Side-chain swaps in a minibinder for a cupin domain

The target is a cupin domain with this sequence: MTDVSHGPATTGPAGTHEELGPVGQEIVFENDRVRVWHIRLEPGERQPLHRHDHPYLVVAVQGAKNVVQTVDGTRIDADEPTGGVVYRDPGAVHMLTNVGDTTYLARLVELK

The starting minibinder is: MRSRYRRNPRGEPYTYEEIKRIFEEEARRLGISEDAIYLLYEFFRELLTPEELARVMEAILRV

Predicted complex (target, then binder):
Amino acid sequence: MTDVSHGPATTGPAGTHEELGPVGQEIVFENDRVRVWHIRLEPGERQPLHRHDHPYLVVAVQGAKNVVQTVDGTRIDADEPTGGVVYRDPGAVHMLTNVGDTTYLARLVELK
Amino acid sequence: MRSRYRRNPRGEPYTYEEIKRIFEEEARRLGISEDAIYLLYEFFRELLTPEELARVMEAILRV
């Protein structure tokens, strides 16, 4: 009976508490309009729980078979082909795991 | 940080088309689709100067 508990934004998918981390691993470019993050996930690696406060694009420089997990434990298949570009509205709170057998390389572009 | 995309070989500011051509060649080497490159250029050209666009494209493509 916890589906009404929207308070802990840091609760992880398995009911563990996890602090929000950044949307990427390293900022590789930033000005007053855009911020570009590097993301690299080897098979089995996870981008920790994070919140998207900006509209953003994800560019899969090298794609992978990923799973997105939201704070309520929902798992969503997120297969990302190499060269793919997707746009997302802000607001999601989730984490990303590479569940495939190839390296995921991405650039995440925030629109300030 | 100074950008090497300030002037083209003729000493003039780069055009959007010159920037697009440079990074289409890079994208082809990496196997990134030309459609993705067009999407990025179409999305950013009203937000960024050619120099800024080149810096963003470099940040995206040169891992």
């Amino acid at each position: 009976m916890t589906d009404v508990s929207h308070g802990p934004a840091t609760t992880g998918p398995a009911g563990t508490h996890e602090e929000l981390g950044p949307v990427g691993q390293e900022i590789v470019f930033e000005n007053d309009r855009v911020r570009v993050w590097h993301i690299r996930l080897e098979p089995g690696e996870r981008q920790p729980l994070h919140r998207h406060d900006h509209p953003y694009l994800v560019v899969a420089v090298q794609g992978a078979k990923n799973v997105v997990q939201t704070v309520d434990g929902t798992r969503i298949d997120a297969d990302e082909p190499t060269g793919g570009v997707v746009y997302r509205d802000p607001g999601a709170v989730h984490m990303l795991t590479n569940v495939g057998d190839t390296t995921y390389l991405a650039r995440l572009v925030e629109l300030k | 940080m100074r950008s090497r995309y300030r002037r083209n070989p003729r000493g003039e500011p780069y055009t959007y088309e010159e920037i697009k051509r440079i990074f289409e060649e890079e994208a082809r080497r990496l196997g990134i689709s030309e459609d993705a490159i067009y999407l990025l250029y179409e999305f950013f050209r009203e937000l960024l100067t050619p120099e800024e666009l080149a810096r963003v494209m470099e940040a995206i493509l040169r891992v």

Every structure and outcome here comes from a model's prediction, and none from an experiment.

1. Problem: Binder Ala36, in helix 2, only grazes the target's Gly83 and Val85. Does swapping alanine 36 to methionine weaken the predicted interaction? Solution: No, it tightens. Met36 rests against target Val59 and Gly83, its long, flexible side chain probably filling space that alanine leaves empty. Binder Ile60 also gains a backbone hydrogen bond to target Arg107, and binder Val63 meets target Leu105. This becomes the running best.

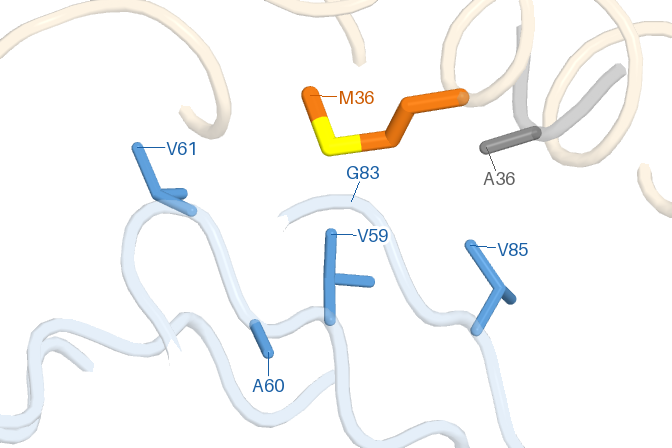
Alanine 36 to methionine near target Val59, Gly83 and Val85, with the old side chain gray, the new one orange and the target's residues blue. Each close-up shows one of several predicted models, with close polar atoms joined by dashes; some don't hold up in repeat predictions, and the text doesn't count them.

2. Problem: Binder Phe44, in helix 2, touches target Leu57, Val109 and Leu111, while Leu47, in the following loop, makes a backbone hydrogen bond to target Arg33. What's the predicted effect on binding of phenylalanine 44 to leucine with leucine 47 to isoleucine? Solution: Positive. Leu44 keeps only Leu57, but Ile47 retains the hydrogen bond and settles against Arg33 and Leu111. Binder Phe43 trades target Leu111 for Val85, and Val63 loses its contact. The pair may fit this nonpolar surface more comfortably, though neither swap can be credited alone. Both are carried forward.

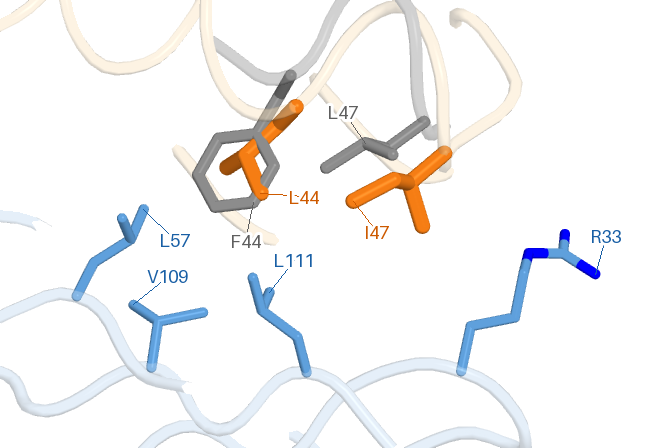
Phenylalanine 44 to leucine and leucine 47 to isoleucine, with target Arg33, Leu57, Val109 and Leu111.

3. Problem: In the binder's helix 2, Glu34 has no lasting target contact and Leu39 touches target Val85; in helix 3, Arg55 lies against target Phe29. If we introduced glutamate 34 to leucine, leucine 39 to alanine and arginine 55 to glutamine, should we expect improvement? Solution: Yes, improvement is expected. Each position keeps the partners it had, so the contacts do not explain the gain. All three swaps join the running best.

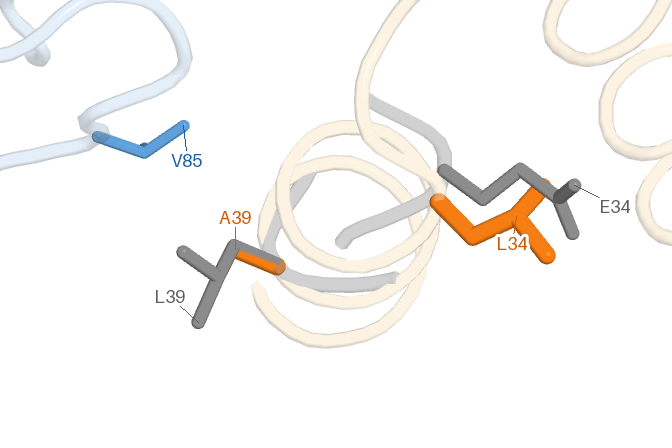
Leucine 39 to alanine and glutamate 34 to leucine, with target Val85.

4. Problem: Binder Leu44 touches target Leu57, and the loop residue Leu48 touches target Val34. Should leucine 44 to methionine with leucine 48 to aspartate be considered a predicted downgrade from the running best? Solution: Yes, a large one. Asp48 forms a salt bridge with target Arg33 but leaves Val34, and Met44 finds no stable partner. The binder shifts, and its Ala39 and Leu40 come away from target Val85. The new charge pair and other fresh contacts apparently cannot repay the lost nonpolar fit. Neither swap is kept.

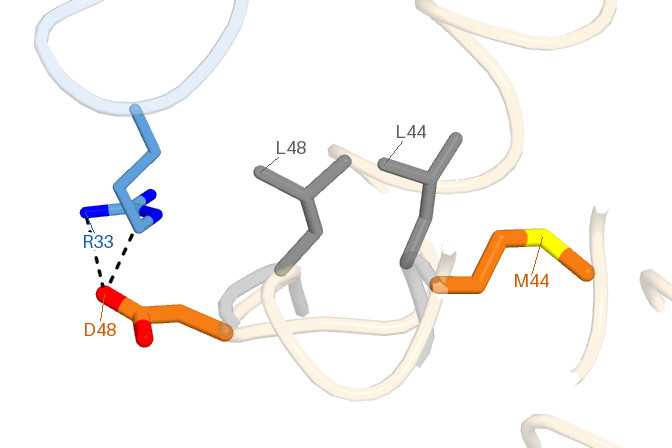
Leucine 48 to aspartate and leucine 44 to methionine, with target Arg33 and the old binder overlaid on the new pose.

5. Problem: Binder Leu48 touches target Val34, Gln55 touches target Phe29, and Arg62, in the binder's tail, makes a backbone hydrogen bond to target Arg107. Are leucine 48 to threonine, glutamine 55 to alanine and arginine 62 to histidine together predicted to strengthen or weaken binding? Solution: To weaken it. Ala55 and His62 preserve the old contacts, but Thr48 only brushes Arg33 and Val34. A shorter, more polar side chain may cover Val34 poorly. The running best stands.

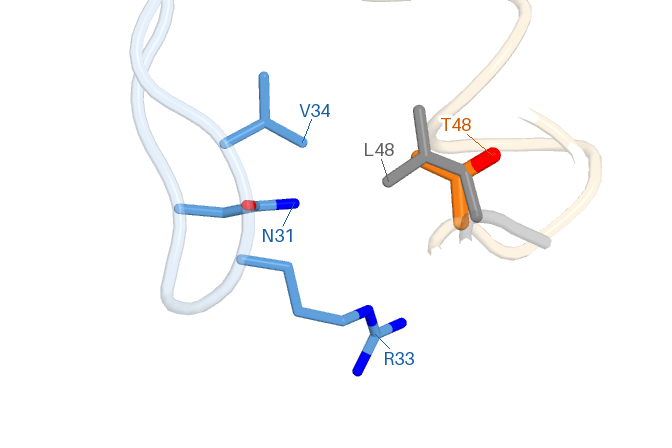
Leucine 48 to threonine, with target Asn31, Arg33 and Val34.

6. Problem: Binder Met36 now touches target Val59, Gly83 and Val85; its helix neighbour Leu40 also touches Val85, and Leu48 touches Val34. Do methionine 36 to isoleucine, leucine 40 to phenylalanine and leucine 48 to histidine bring about stronger predicted binding? Solution: No, it weakens greatly. Ile36 keeps only Val85, Phe40 turns to target Leu57, and His48 exchanges Val34 for Arg33. Binder Phe43 and Leu44 lose target Tyr87 and Leu57, respectively. The altered shapes probably unsettle helix 2, and all are dropped.

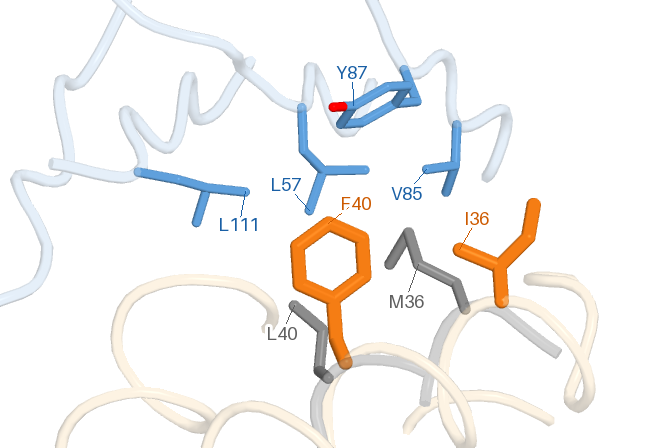
Methionine 36 to isoleucine and leucine 40 to phenylalanine, with target Leu57, Val85, Tyr87 and Leu111 and the old binder overlaid on the new pose.

7. Problem: Binder Phe43 spans target Leu57, Val85 and Tyr87. Glu52, in helix 3, hydrogen-bonds to target Asn31 and forms a salt bridge with Arg33, while Arg62's backbone bonds to Arg107. Do phenylalanine 43 to isoleucine, glutamate 52 to tryptophan and arginine 62 to glutamate weaken the predicted interaction? Solution: Yes, sharply. Ile43 reaches only Leu57, and Trp52 lies against target Asn31, Asp32 and Arg33 without the polar bonds. These losses seem to outweigh Glu62's new salt bridge with Arg107. The swaps are discarded.

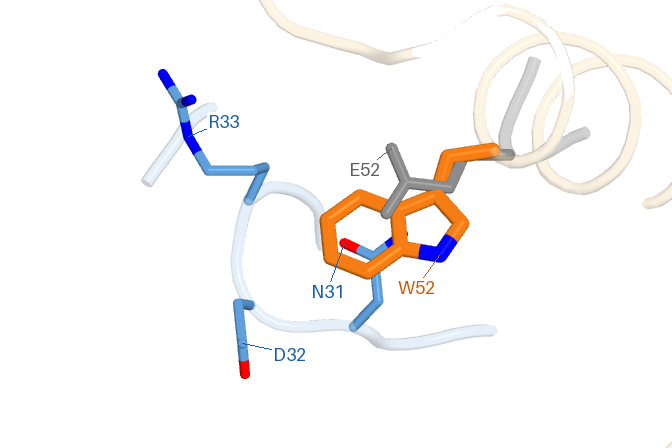
Glutamate 52 to tryptophan, with target Asn31, Asp32 and Arg33.

8. Problem: Neither binder Ile22, in helix 1, nor Glu58, in helix 3, holds a contact with the target. What's the predicted effect of isoleucine 22 to valine with glutamate 58 to aspartate? Solution: Neutral. Both stay off the interface, although binder Phe43 loses target Val85. The swaps preserve each side chain's character, which probably makes them easy to tolerate. The running best is unchanged.

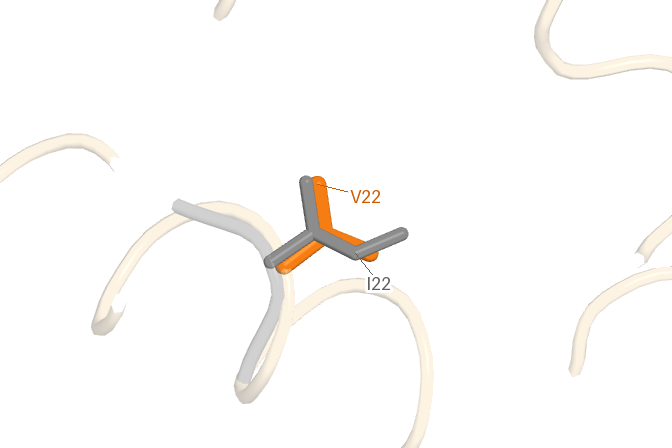
Isoleucine 22 to valine, with no target residue near enough to draw.

9. Problem: Binder Phe23, in helix 1, makes no sustained target contact. If we introduced phenylalanine 23 to lysine, should we expect improvement? Solution: No, expect a steep decline. Lys23 also stays off the target, yet binder Ala39 and Phe43 lose target Val85, with Phe43 gaining Leu111. Phe23 may support the binder's own core, where a charge would disturb the helices, so it stays.

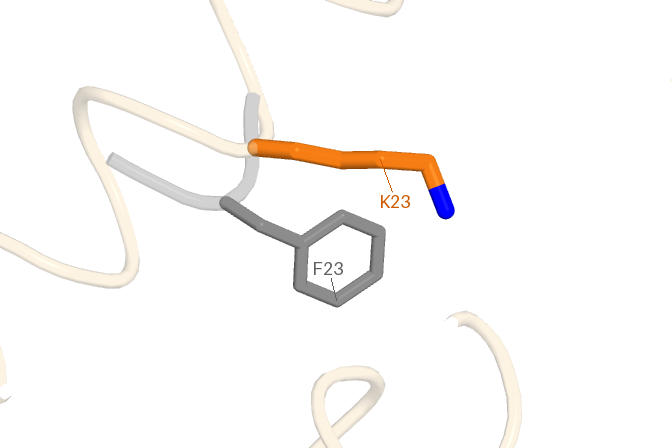
Phenylalanine 23 to lysine, with the old binder overlaid on the new pose and no target residue near enough to draw.

10. Problem: Binder Met36 covers target Val59, Gly83 and Val85, and Gln55 touches target Phe29. Should methionine 36 to histidine with glutamine 55 to tryptophan be considered a predicted downgrade? Solution: Yes, a severe one. Trp55 still meets Phe29. His36 hydrogen-bonds to Gly83's backbone but gives up both valines, and binder Ala39 and Phe43 also leave Val85. A polar ring likely suits this greasy patch poorly, though tryptophan may share the blame. Neither is adopted.

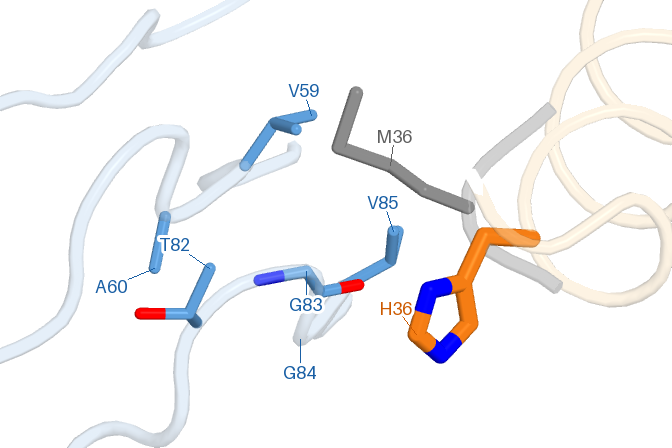
Methionine 36 to histidine, with target Val59, Gly83 and Val85.

11. Problem: Binder Leu40 touches target Val85, and Arg62's backbone bonds to target Arg107. Is leucine 40 to tyrosine with arginine 62 to valine predicted to strengthen or weaken binding? Solution: To weaken it greatly. Val62 keeps the bond, while Tyr40 moves onto target Val59, which binder Met36 loses. Binder Glu52's hydrogen bond to target Asn31 also goes. The ring may crowd out the methionine. The running best stands.

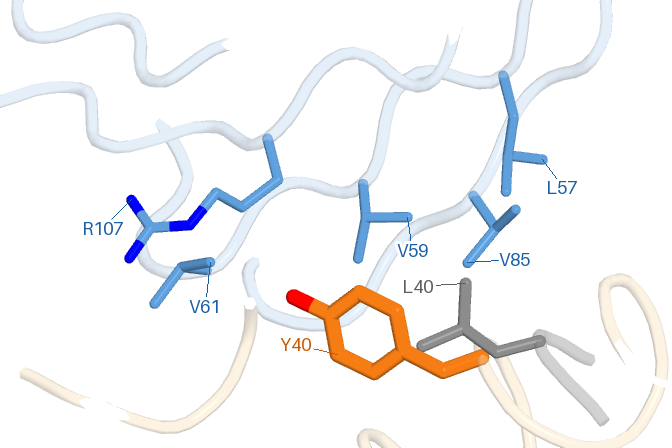
Leucine 40 to tyrosine, with target Leu57, Val59 and Val85.

12. Problem: With binder Leu40 still on target Val85 and Arg62 bonded to target Arg107, does leucine 40 to methionine with arginine 62 to aspartate bring about stronger predicted binding? Solution: No, it roughly matches the running best, which is retained. Met40 shifts to target Val59, and Asp62 only skims Arg107. A flexible nonpolar chain seems acceptable at 40, and the backbone bond at 62 may be dispensable.

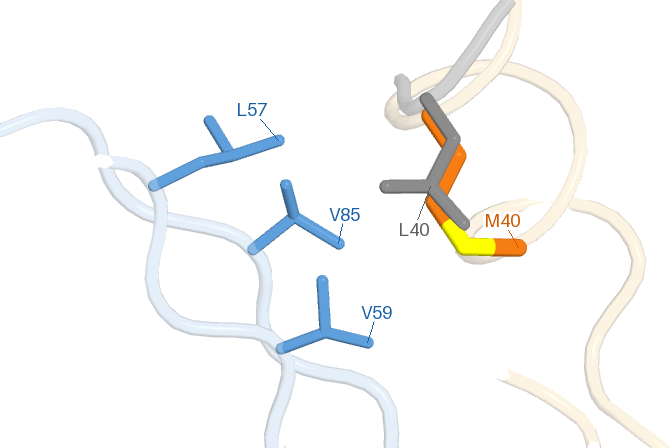
Leucine 40 to methionine, with target Leu57, Val59 and Val85.

13. Problem: Binder Ile60, in helix 3, rests on target Arg107 and Val109; Leu40 touches Val85, and Arg62 bonds to Arg107. Do leucine 40 to tyrosine, isoleucine 60 to glutamate and arginine 62 to glutamate weaken the predicted interaction? Solution: Yes, drastically. The binder cannot be placed reliably, so no new contacts can be read. Burying a charge beside Val109 is a plausible cause, but the swaps are not separated. None is kept.

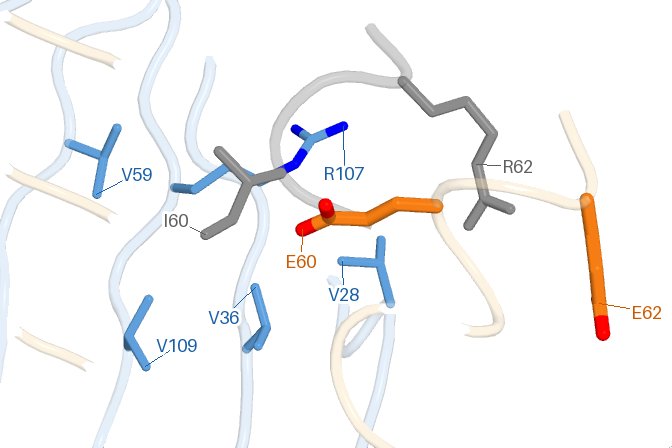
Isoleucine 60 to glutamate and arginine 62 to glutamate, overlaid on the earlier pose with target Val59, Arg107 and Val109.

14. Problem: Binder Leu40 touches target Val85, and Ala59, in helix 3, makes a backbone hydrogen bond to target Arg107. What's the predicted effect of leucine 40 to methionine with alanine 59 to glycine? Solution: Negative, and strongly so. Met40 again meets target Val59, and Gly59 keeps the bond. Since Met40 is tolerated in step 12, suspicion falls on glycine, which tends to loosen helices. Both swaps are set aside.

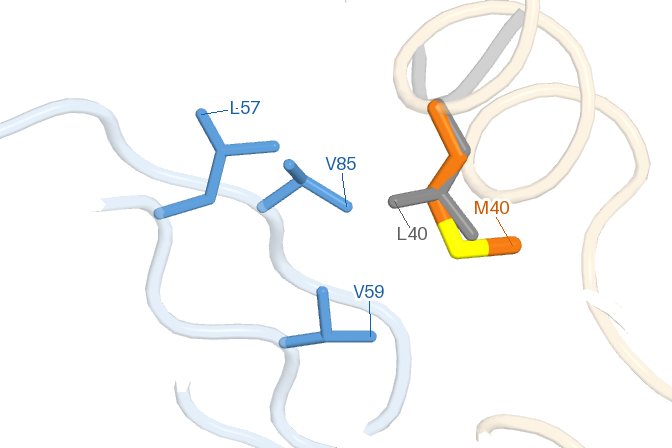
Leucine 40 to methionine beside target Leu57, Val59 and Val85.

15. Problem: Binder Ile47 touches target Leu111 and bonds through its backbone to target Arg33; the backbones of Ala59 and Arg62 bond to Arg107. If we introduced isoleucine 47 to valine, alanine 59 to leucine and arginine 62 to leucine, should we expect improvement? Solution: No, expect a large decline. Val47 loses Leu111, Leu62 lets go of the target, and binder Met36 loses target Val59. Leu59 adds target Phe29, but its bulk may hinder a close fit. The running best stands.

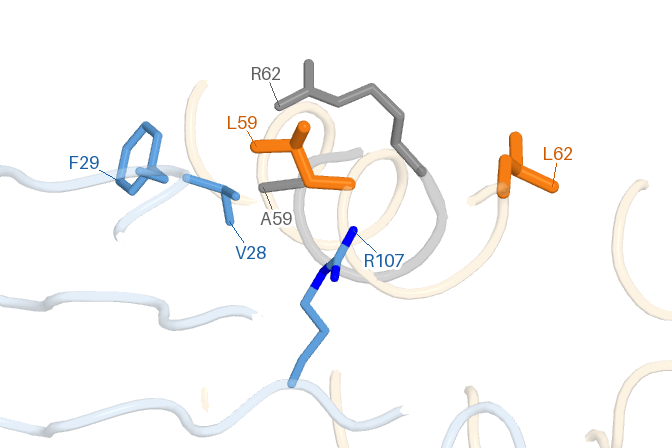
Alanine 59 to leucine and arginine 62 to leucine, with target Val28, Phe29 and Arg107.

16. Problem: Binder Ile60 rests on target Arg107 and Val109. Should isoleucine 60 to lysine be considered a predicted downgrade? Solution: Yes, a major one, with no trustworthy placement of the binder. Lysine would bring a positive charge beside Arg107 and a nonpolar patch. Taken with the glutamate in step 13, this suggests the site disfavors either charge. Ile60 stays.

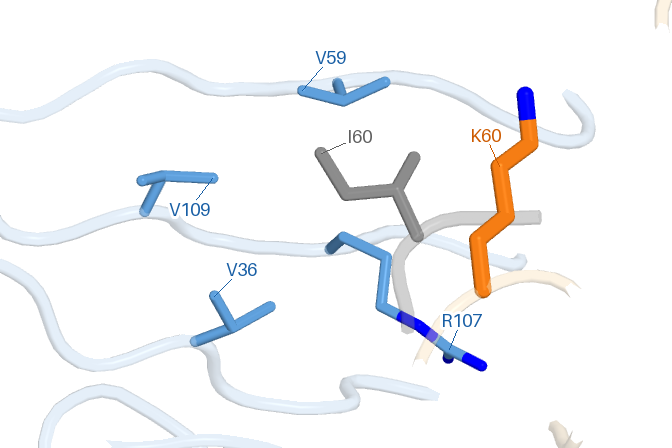
Isoleucine 60 to lysine, overlaid on the earlier pose with target Val36, Val59, Arg107 and Val109.

17. Problem: Binder Ala54, in helix 3, has no regular partner on the target. Is alanine 54 to phenylalanine predicted to strengthen or weaken binding? Solution: Neither; it stays about the same. Phe54 finds no partner either, probably because it faces away, while binder Phe43 trades target Val85 for Leu111. The swap is not carried forward.

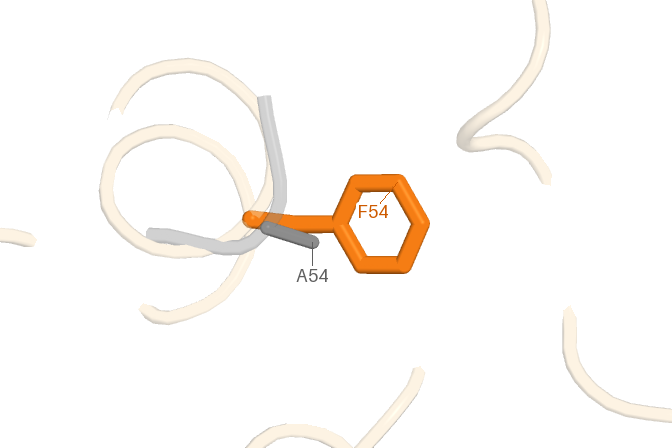
Alanine 54 to phenylalanine, with no target residue near enough to draw.

18. Problem: Binder Met36 touches target Val59, Gly83 and Val85, sharing the last with Leu40. Does methionine 36 to leucine with leucine 40 to asparagine bring about stronger predicted binding? Solution: No, it weakens. Leu36 keeps Val59 and Gly83 but loses Val85, and binder Ala59 gains target Val36. Asn40 still touches Val85, though a polar amide is probably a poor partner for it. Neither swap is kept.

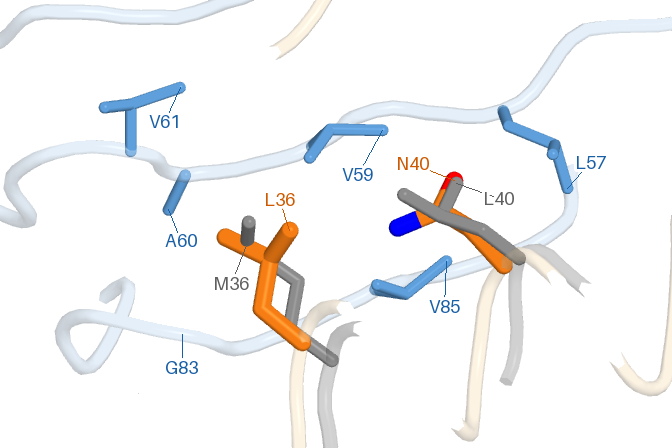
Methionine 36 to leucine and leucine 40 to asparagine, with target Val59, Gly83 and Val85.

The best design overall comes from step 3 and carries Leu34, Met36, Ala39, Leu44, Ile47 and Gln55. Its interface is confidently modelled, and its predicted binding is far better than the start's.

Its sequence is: MRSRYRRNPRGEPYTYEEIKRIFEEEARRLGISLDMIYALYEFLREILTPEELAQVMEAILRV

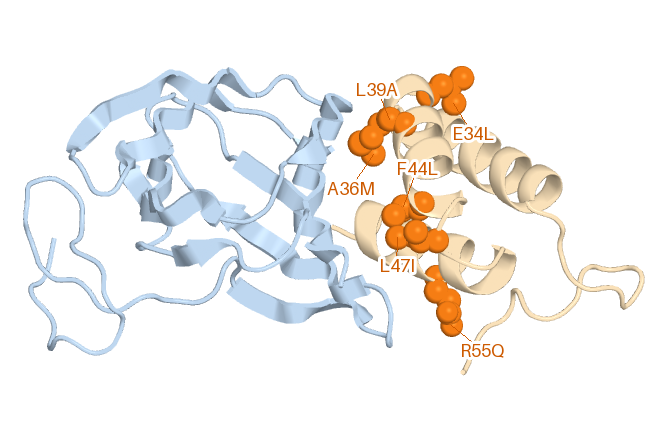
The whole final complex, with the target pale blue, the binder pale orange and the side chains that differ from the start as orange spheres.

The predictions favor nonpolar coverage of the target's strands. In binder helix 2, that means Met36 across target Val59, Gly83 and Val85, leucine or perhaps methionine at 40, Phe43 over Leu57, Val85 and Tyr87, and Leu44 on Leu57. In the loop, binder Ile47 and Leu48 cover target Leu111 and Val34. In helix 3, binder Gln55 and Val56 meet target Phe29, alanine suits 59, and Ile60 sits on Arg107 and Val109. The favored polar links are binder Glu52 to target Asn31 and Arg33, and backbone bonds from binder 47 to Arg33 and 59 to Arg107.

The clearest things to avoid are lysine at binder 60 and lysine in place of Phe23. With less certainty, because the swaps come in groups, the predictions also disfavor polar side chains at 36, 40 and 48, aromatic rings at 40, glutamate at 60, and glycine or leucine at 59. New salt bridges do not appear to make up for lost nonpolar contact.